# Mutating a helical minibinder against a nucleotidyl transferase domain

The starting design was a 71-residue helical minibinder, set against a polymerase nucleotidyl transferase domain-containing protein from *Massilia eurypsychrophila*.

Target sequence: MSKPEHPTLLAPGFHNFTFSDMPNAFVTPFAFSHRRPMLLAGLKKFLDELTALAIRGDVWFDGSFVTEKIDPDDIDLVVVLDADSVSALTDQQQLSVQQLFDNPSSKAKYNCDVYCVLSTDVVWVSYWRGWFGFKRDGRTPKGIGCISL

Starting binder: MSELEKIRKSKEYKEAEKEYAKMTPEEKKIVEKYKKAFDPSFAELKALMSRRFKNPKARKLIFAIVAEALK

Computed backbone of the complex, before any changes:
Amino acid sequence: MSKPEHPTLLAPGFHNFTFSDMPNAFVTPFAFSHRRPMLLAGLKKFLDELTALAIRGDVWFDGSFVTEKIDPDDIDLVVVLDADSVSALTDQQQLSVQQLFDNPSSKAKYNCDVYCVLSTDVVWVSYWRGWFGFKRDGRTPKGIGCISL
Amino acid sequence: MSELEKIRKSKEYKEAEKEYAKMTPEEKKIVEKYKKAFDPSFAELKALMSRRFKNPKARKLIFAIVAEALK
């Protein structure tokens, strides 16, 4: 059998969060979680790197972190990038961005399973909306968390 | 080049394209209403996805297919 799919914490649709909202939504209710405080700390470091580079856009988060699973392995992220903010970067800053969006590197460093798309690539954005917006059956809706940068 | 190009060549993507092409205008309206409203609680959409697709991975691709068709 496949591994269990835990109940989602988010009703269908997008749910806007600031980072300061996140502890009460995803950590405090899980008093015995060993991983959730660590995962949230990793997410903060990842978001701080984006903010330090003046990267603008929306960060979608999903996966078992937004479910009733007590100890998720990581946080699944799609960063929907404002292309203008990326094009303004220096060569040094672009190296930093490449590392942030290198999936194995960010998974190792921040416990974030990161993908990125340009907001102008409507097909690719729509792909991730479908992937994050439904349970495994492909037809039962679920919520997507969102943080604006 | 990218993961998106790999996905476009997948069997699941081609299955989803074929099923979308077979949809009636009324069925396409259901998908368009959901895409605009982003209210995935629509019972009509759930019924359509169950009826048209057996493969859950193909179901998840419908939004990319619709976005391509409406470009």

The binder's first and fifth helices lay against the target helix bearing Val123, Trp124, Tyr127 and Trp131. Its fourth helix and the start of its fifth met the target loop from Phe134 to Arg139, while binder Phe38 reached target Gly13, Phe14, Arg129 and Ile144.

All structures and effects on binding described here were computed, and none has been tested experimentally. Each trial mutated the best design so far, the incumbent, and was compared with it.

## Trial 1: R8V+K60T

R8V+K60T was predicted to make the binder much looser than the incumbent. Binder Arg8 had only grazed target Val123, whereas Lys60 had lain against target Trp131 and Gly138. The variant could not be placed reliably. Threonine may have been too short to replace lysine, but neither mutation was tested alone.

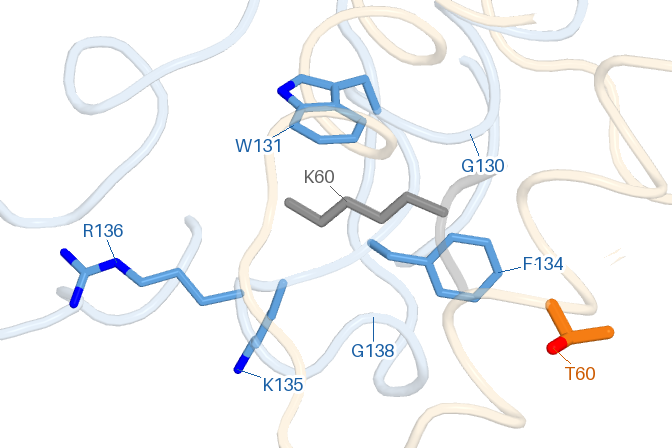
K60T laid onto the earlier pose near target Trp131 and Gly138, with the old side chain gray, the new one orange and target residues blue. In every panel, a dashed line is a polar contact in that particular model; some don't hold up in repeat predictions, and the text doesn't count them.

## Trial 2: I7L+F63S

Against the target, I7L+F63S made for a much worse predicted binder. Binder Ile7 had contacted target Trp124 and Tyr127, and Phe63 had covered target Ser126, Gly130 and Phe134. No dependable complex emerged. Leucine preserves hydrophobic bulk while serine removes it, making F63S the likelier cause.

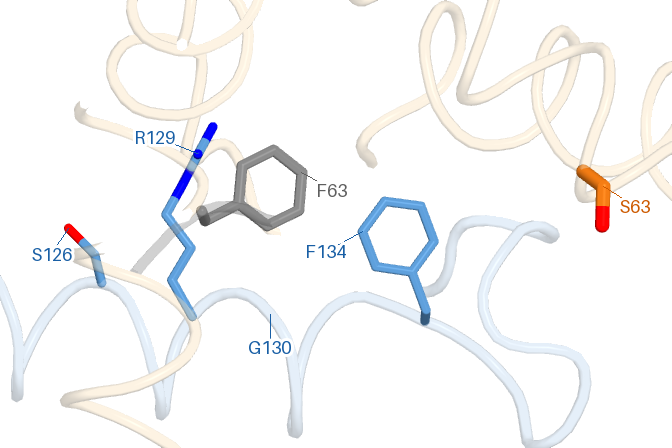
F63S laid onto the earlier pose beside target Ser126, Gly130 and Phe134.

## Trial 3: I7Y+A67Y

Were the binder to take on I7Y+A67Y, a large loss of binding would be expected. Binder Ile7 had rested on the target's aromatic rings, and Ala67 against target Val122 and Val123. The variant's position was uncertain, and either tyrosine could have crowded the helices apart.

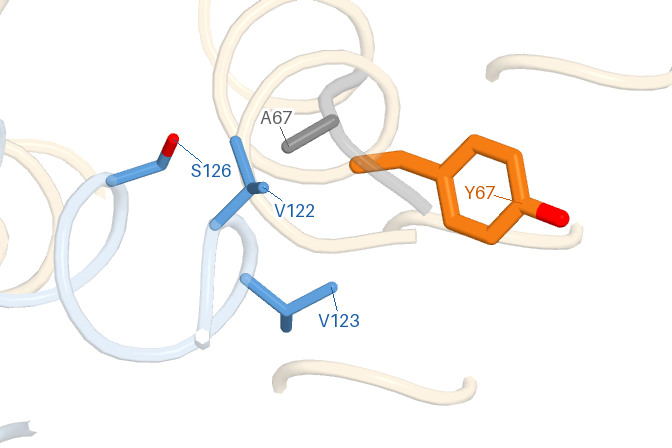
A67Y laid onto the earlier pose near target Val122 and Val123.

## Trial 4: S50D+A67Y

The computed outcome of S50D+A67Y was strongly negative for binding, with no trustworthy pose. Binder Ser50 had hydrogen-bonded to target Arg139, which aspartate could in principle also do. The recurrence of A67Y cast suspicion on bulk beside the target valines, without clearing S50D.

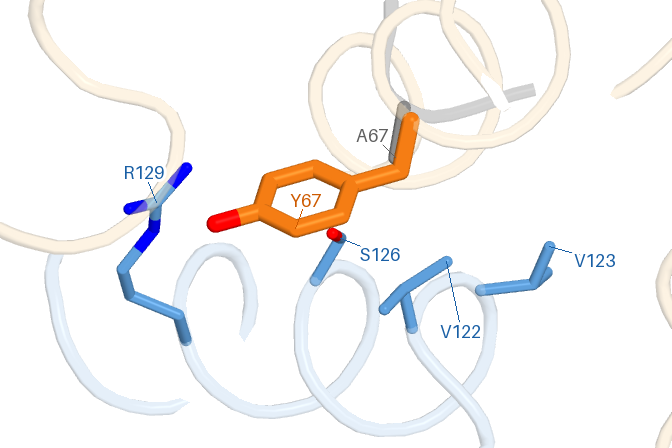
A67Y with target Val122, Val123, Ser126 and Arg129.

## Trial 5: E68K

E68K appeared highly detrimental to predicted binding. Binder Glu68, in helix 5, had leaned on target Val123, and the lysine variant found no convincing placement. That contact did not explain the loss, although the target's positively charged site may have disfavored the charge reversal.

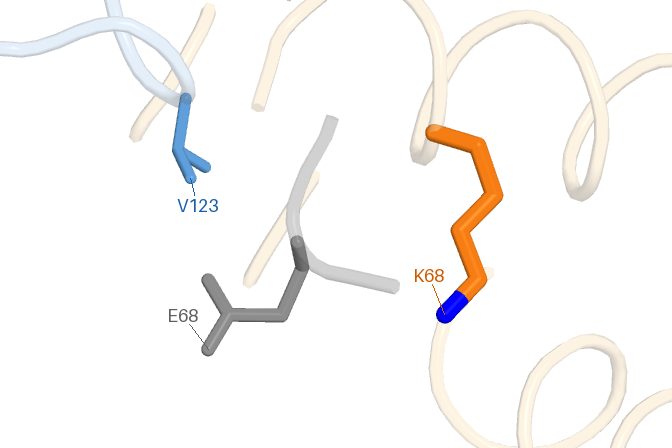
E68K laid onto the earlier pose next to target Val123.

## Trial 6: F63I

Variant F63I showed a large loss in predicted affinity and could not be positioned with confidence. Target Gly130, lacking a side chain, left room for the binder's flat Phe63 ring between target Ser126 and Phe134. Isoleucine is hydrophobic too, so shape and reach probably mattered.

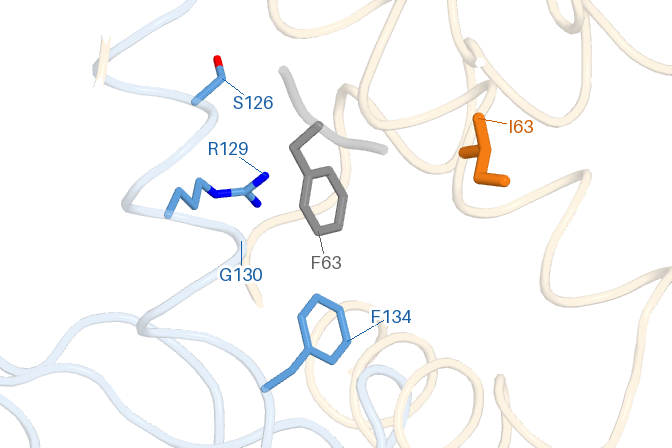
F63I laid onto the earlier pose near target Ser126, Gly130 and Phe134.

## Trial 7: L4M+F38D

L4M+F38D likely made the binder tighter, and the variant became the incumbent. Binder Leu4 had touched target Trp124, whereas flexible Met4 also reached Val123 and Tyr127. Binder Asp38 kept none of phenylalanine's loop contacts. Elsewhere, binder Met49 met target Arg139 and Ala67 left target Val122.

Broader packing by methionine, or added negative charge near the target's basic residues, could have contributed; the trial did not separate them.

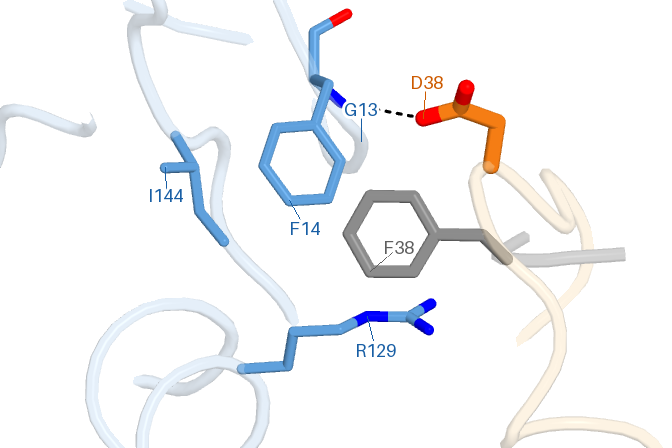
F38D with target Gly13, Phe14, Arg129 and Ile144.

## Trial 8: Y34W+M49E

Y34W+M49E made for a far poorer binder in the model, with no reliable pose. Binder Tyr34, in helix 3, had just brushed target Arg129, and Met49 had rested against target Arg139. Tryptophan may have been too large, or glutamate a poor substitute for nonpolar packing despite the nearby arginine.

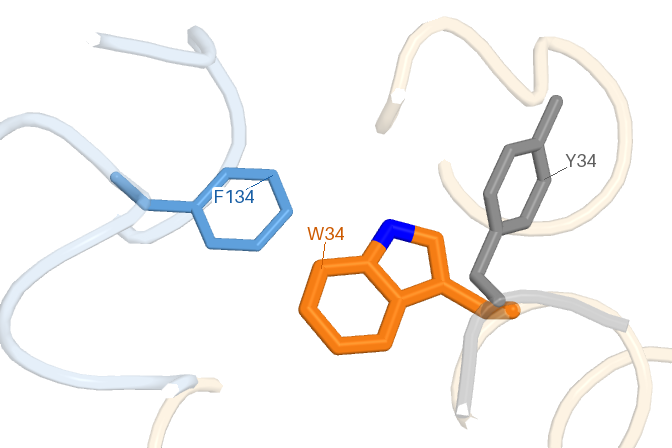
Y34W beside target Phe134.

## Trial 9: L61F+F63L

Adopting L61F+F63L was predicted to bring a loss of binding. Binder Phe61 kept leucine's contact with target Tyr127 and added Trp131, while Ala37 gained a backbone hydrogen bond to target Arg129. Binder Leu63, however, touched target Ser126 and Arg129, abandoning Gly130 and Phe134. The loss fitted a need for the ring at 63, though L61F might have shared responsibility.

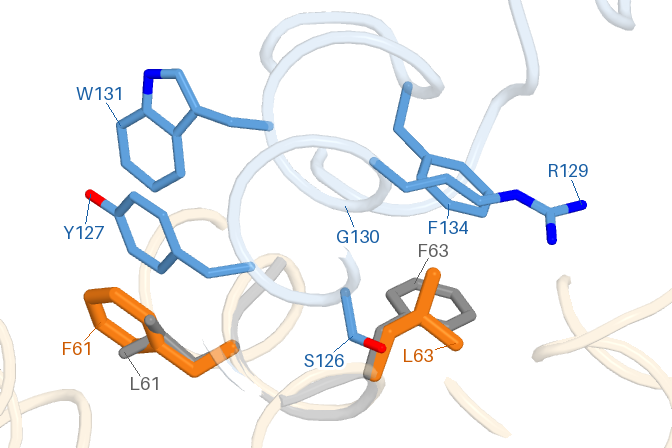
L61F+F63L with target Ser126, Tyr127, Arg129, Gly130, Trp131 and Phe134.

## Trial 10: F42S

Computed against the incumbent, F42S was essentially flat for binding and was not kept. Binder Phe42, in helix 4, had touched target Pro12 and Pro141; serine made no lasting contact. Binder Ala37 gained a backbone hydrogen bond to target Arg129, and Met4 lost target Val123. The ring at 42 seemed dispensable.

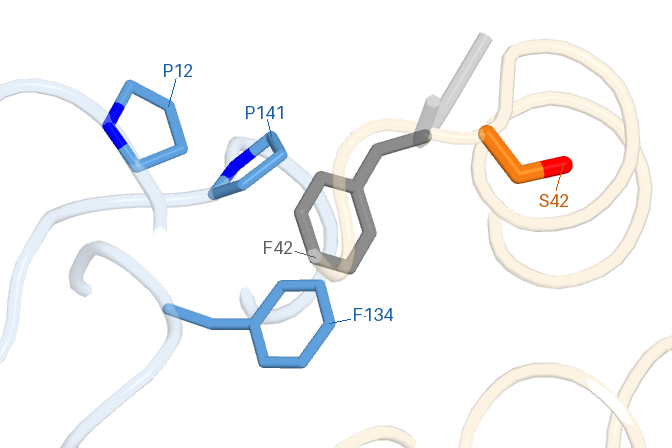
F42S near target Pro12, Phe134 and Pro141.

## Trial 11: M49I

M49I appeared inconsequential for predicted binding, and the incumbent stayed. Binder Ile49 lay against target Arg139 as methionine had, suggesting that either nonpolar side chain sufficed. Binder Ala67 regained target Val122, while Leu45 lost target Phe134.

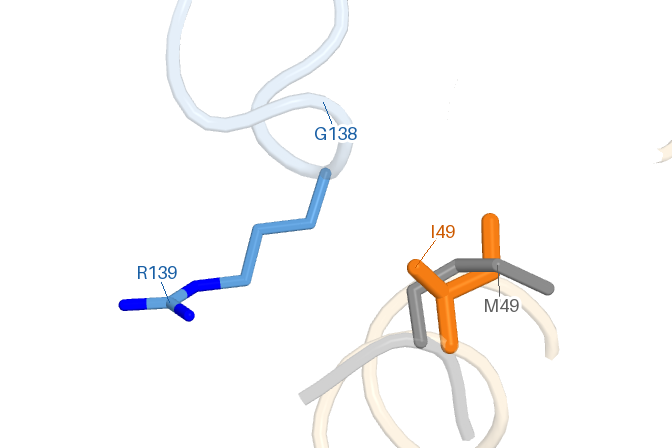
M49I beside target Gly138 and Arg139.

## Trial 12: D38Y+R59Y

Variant D38Y+R59Y suffered a large loss in computed affinity, and its placement was unresolved. Binder Asp38 had lacked a steady partner. Arg59 had hydrogen-bonded to the target's Asp137 backbone and touched Gly138 and Arg139. A rigid ring may have fitted that loop badly, but the removal of the charge at 38 could also have mattered.

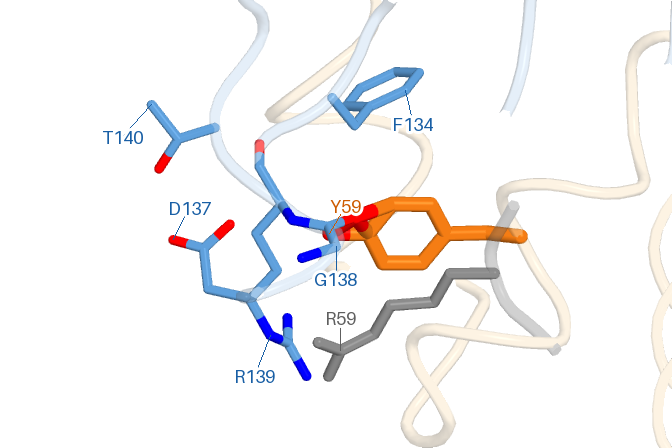
R59Y near target Asp137, Gly138 and Arg139.

## Trial 13: M4V+S50W

M4V+S50W likely made the binder far looser, leaving no credible pose. Binder Met4 had spanned target Val123, Trp124 and Tyr127, and Ser50 had hydrogen-bonded to target Arg139. Valine may have fallen short of the first patch, or tryptophan overfilled the second.

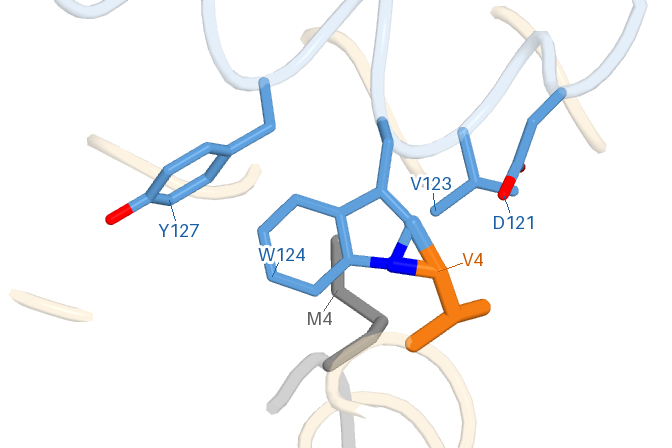
M4V with target Val123, Trp124 and Tyr127.

## Trial 14: K46E+R59Q

Against the target, K46E+R59Q made for a better predicted binder and became the incumbent. Binder Lys46 and Arg59 had both lain against target Arg139, itself positively charged. Glu46 instead touched target Pro141, and Gln59 kept only target Gly138, giving up the hydrogen bond to Asp137. Reduced repulsion was a plausible explanation, though neither mutation could be credited alone.

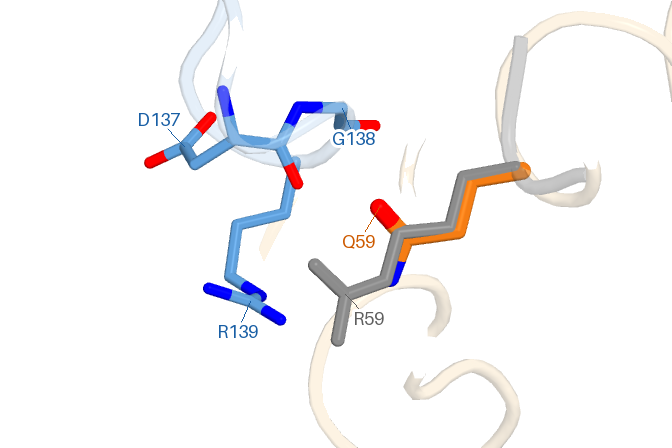
R59Q beside target Asp137, Gly138 and Arg139.

## Trial 15: A21K

With A21K, no appreciable change in binding was expected, and the incumbent remained. Binder position 21, in helix 2, made no steady target contact as alanine or lysine. The added charge was presumably too remote to matter.

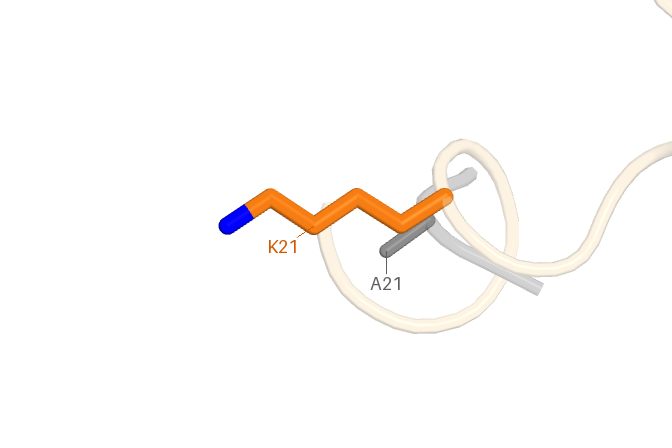
A21K, with no target residue close enough to be drawn.

## Trial 16: P56R+E68W

The computed outcome of P56R+E68W was sharply negative for binding, and the complex was poorly defined. Binder Pro56 had touched target Asp137, and Glu68 target Val123. Arginine might have paired with the aspartate, but it also added positive charge beside a basic loop and removed a proline at the start of helix 5. Tryptophan, like lysine earlier, removed the acid at 68. Either mutation could have been responsible.

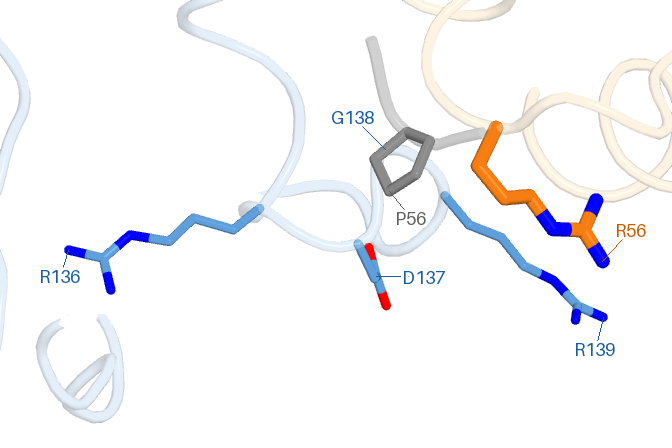
P56R near target Arg136, Asp137 and Arg139.

## Trial 17: K35I

K35I appeared strongly beneficial to predicted binding and became the incumbent. Binder Ile35, in helix 3, kept lysine's backbone hydrogen bond to target Arg129 and added packing against target Ser126. Replacing a positive charge near that arginine with a compact nonpolar group probably suited the site.

The wider interface also shifted. Binder Met49 moved from target Arg139 to Phe134, Ser50 settled against Arg139, and Lys60 hydrogen-bonded to the target's Lys135 backbone. Binder Tyr34 lost a backbone hydrogen bond to target Arg129, and Lys57 left target Trp131.

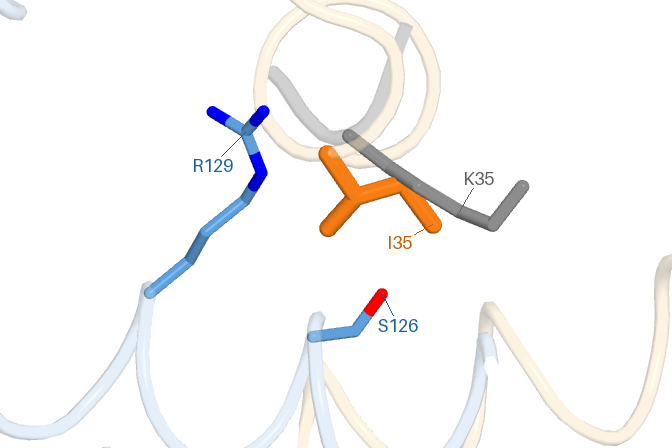
K35I with target Ser126 and Arg129.

## Trial 18: K18E+Q59R

Variant K18E+Q59R showed no real change in predicted affinity and was not kept. Binder position 18, in helix 2, stayed clear of the target. Arg59 recovered its hydrogen bond to the target's Asp137 backbone but again approached the like-charged Arg139, effects that may have cancelled. Binder Met49 returned from target Phe134 to Arg139, Ser50 lost Arg139, and Lys60 gained target Gly138.

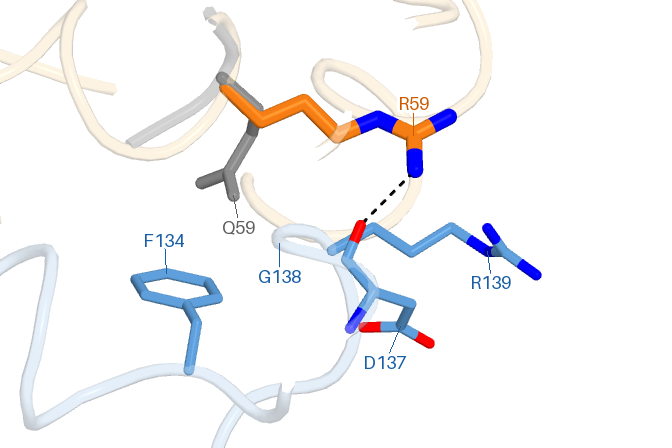
Q59R near target Asp137, Gly138 and Arg139.

## Trial 19: A21K+Q59R

A21K+Q59R likely left the binder neither tighter nor looser, so the incumbent stood. Binder Lys21 had no target partner, Arg59 made the same exchange as before, and the neighboring shifts recurred. Binder Ile35 also lost its backbone hydrogen bond to target Arg129. Arginine's repeated tolerance suggested that K46E mattered more than R59Q in trial 14, although the background had since changed.

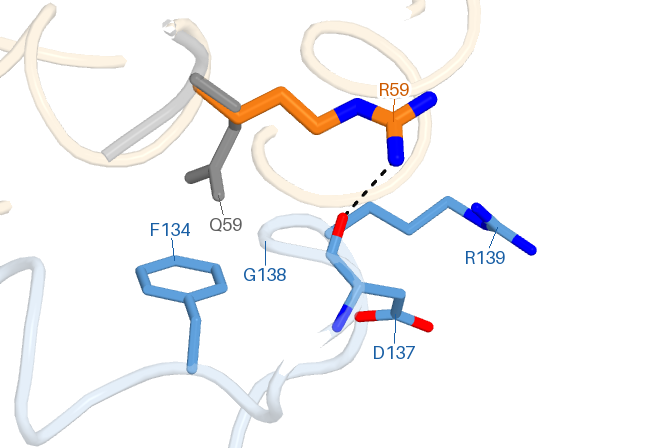
Q59R with target Phe134, Asp137, Gly138 and Arg139.

## The resulting design

The best design came from trial 17 and carried L4M+K35I+F38D+K46E+R59Q. It was predicted to bind far better than the start, with a confidently modeled interface.

Final binder: MSEMEKIRKSKEYKEAEKEYAKMTPEEKKIVEKYIKADDPSFAELEALMSRRFKNPKAQKLIFAIVAEALK

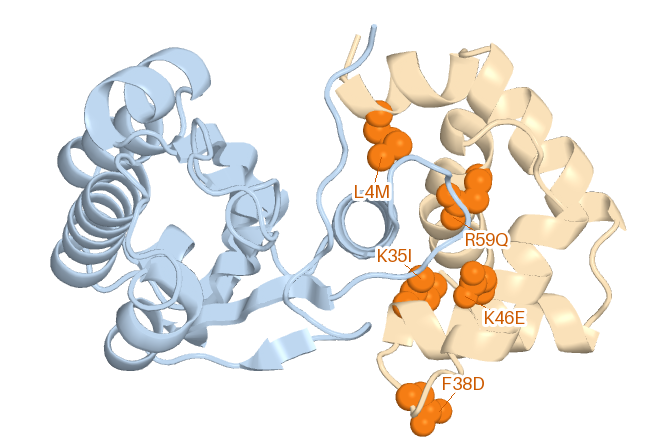
The final complex, with the target pale blue, the binder pale orange and side chains that differ from the start as orange spheres.

## What the predictions favored

Along the target helix, the predictions favored close nonpolar packing: binder Met4 and Ile7 against target Trp124, Ile7 and Leu61 against Tyr127, and a small Ala67 beside Val123. The clearest single-position preferences were for binder Phe63 over target Gly130 and Phe134, Ile35 beside target Ser126 and Arg129, and Glu68 rather than lysine beside target Val123.

Along the target loop, they favored less positive charge, with binder Glu46 and either glutamine or arginine at 59. Binder position 49 accepted methionine or isoleucine, Ser50 stayed small, and Lys60 reached target Trp131 and the loop backbone. Aromatic rings at binder positions 38 and 42 were unnecessary.

The changes to avoid were replacing Phe63, reversing the charge at 68 and, on the weaker evidence of paired mutations, introducing large aromatics at binder positions 7, 34, 50, 59, 67 or 68.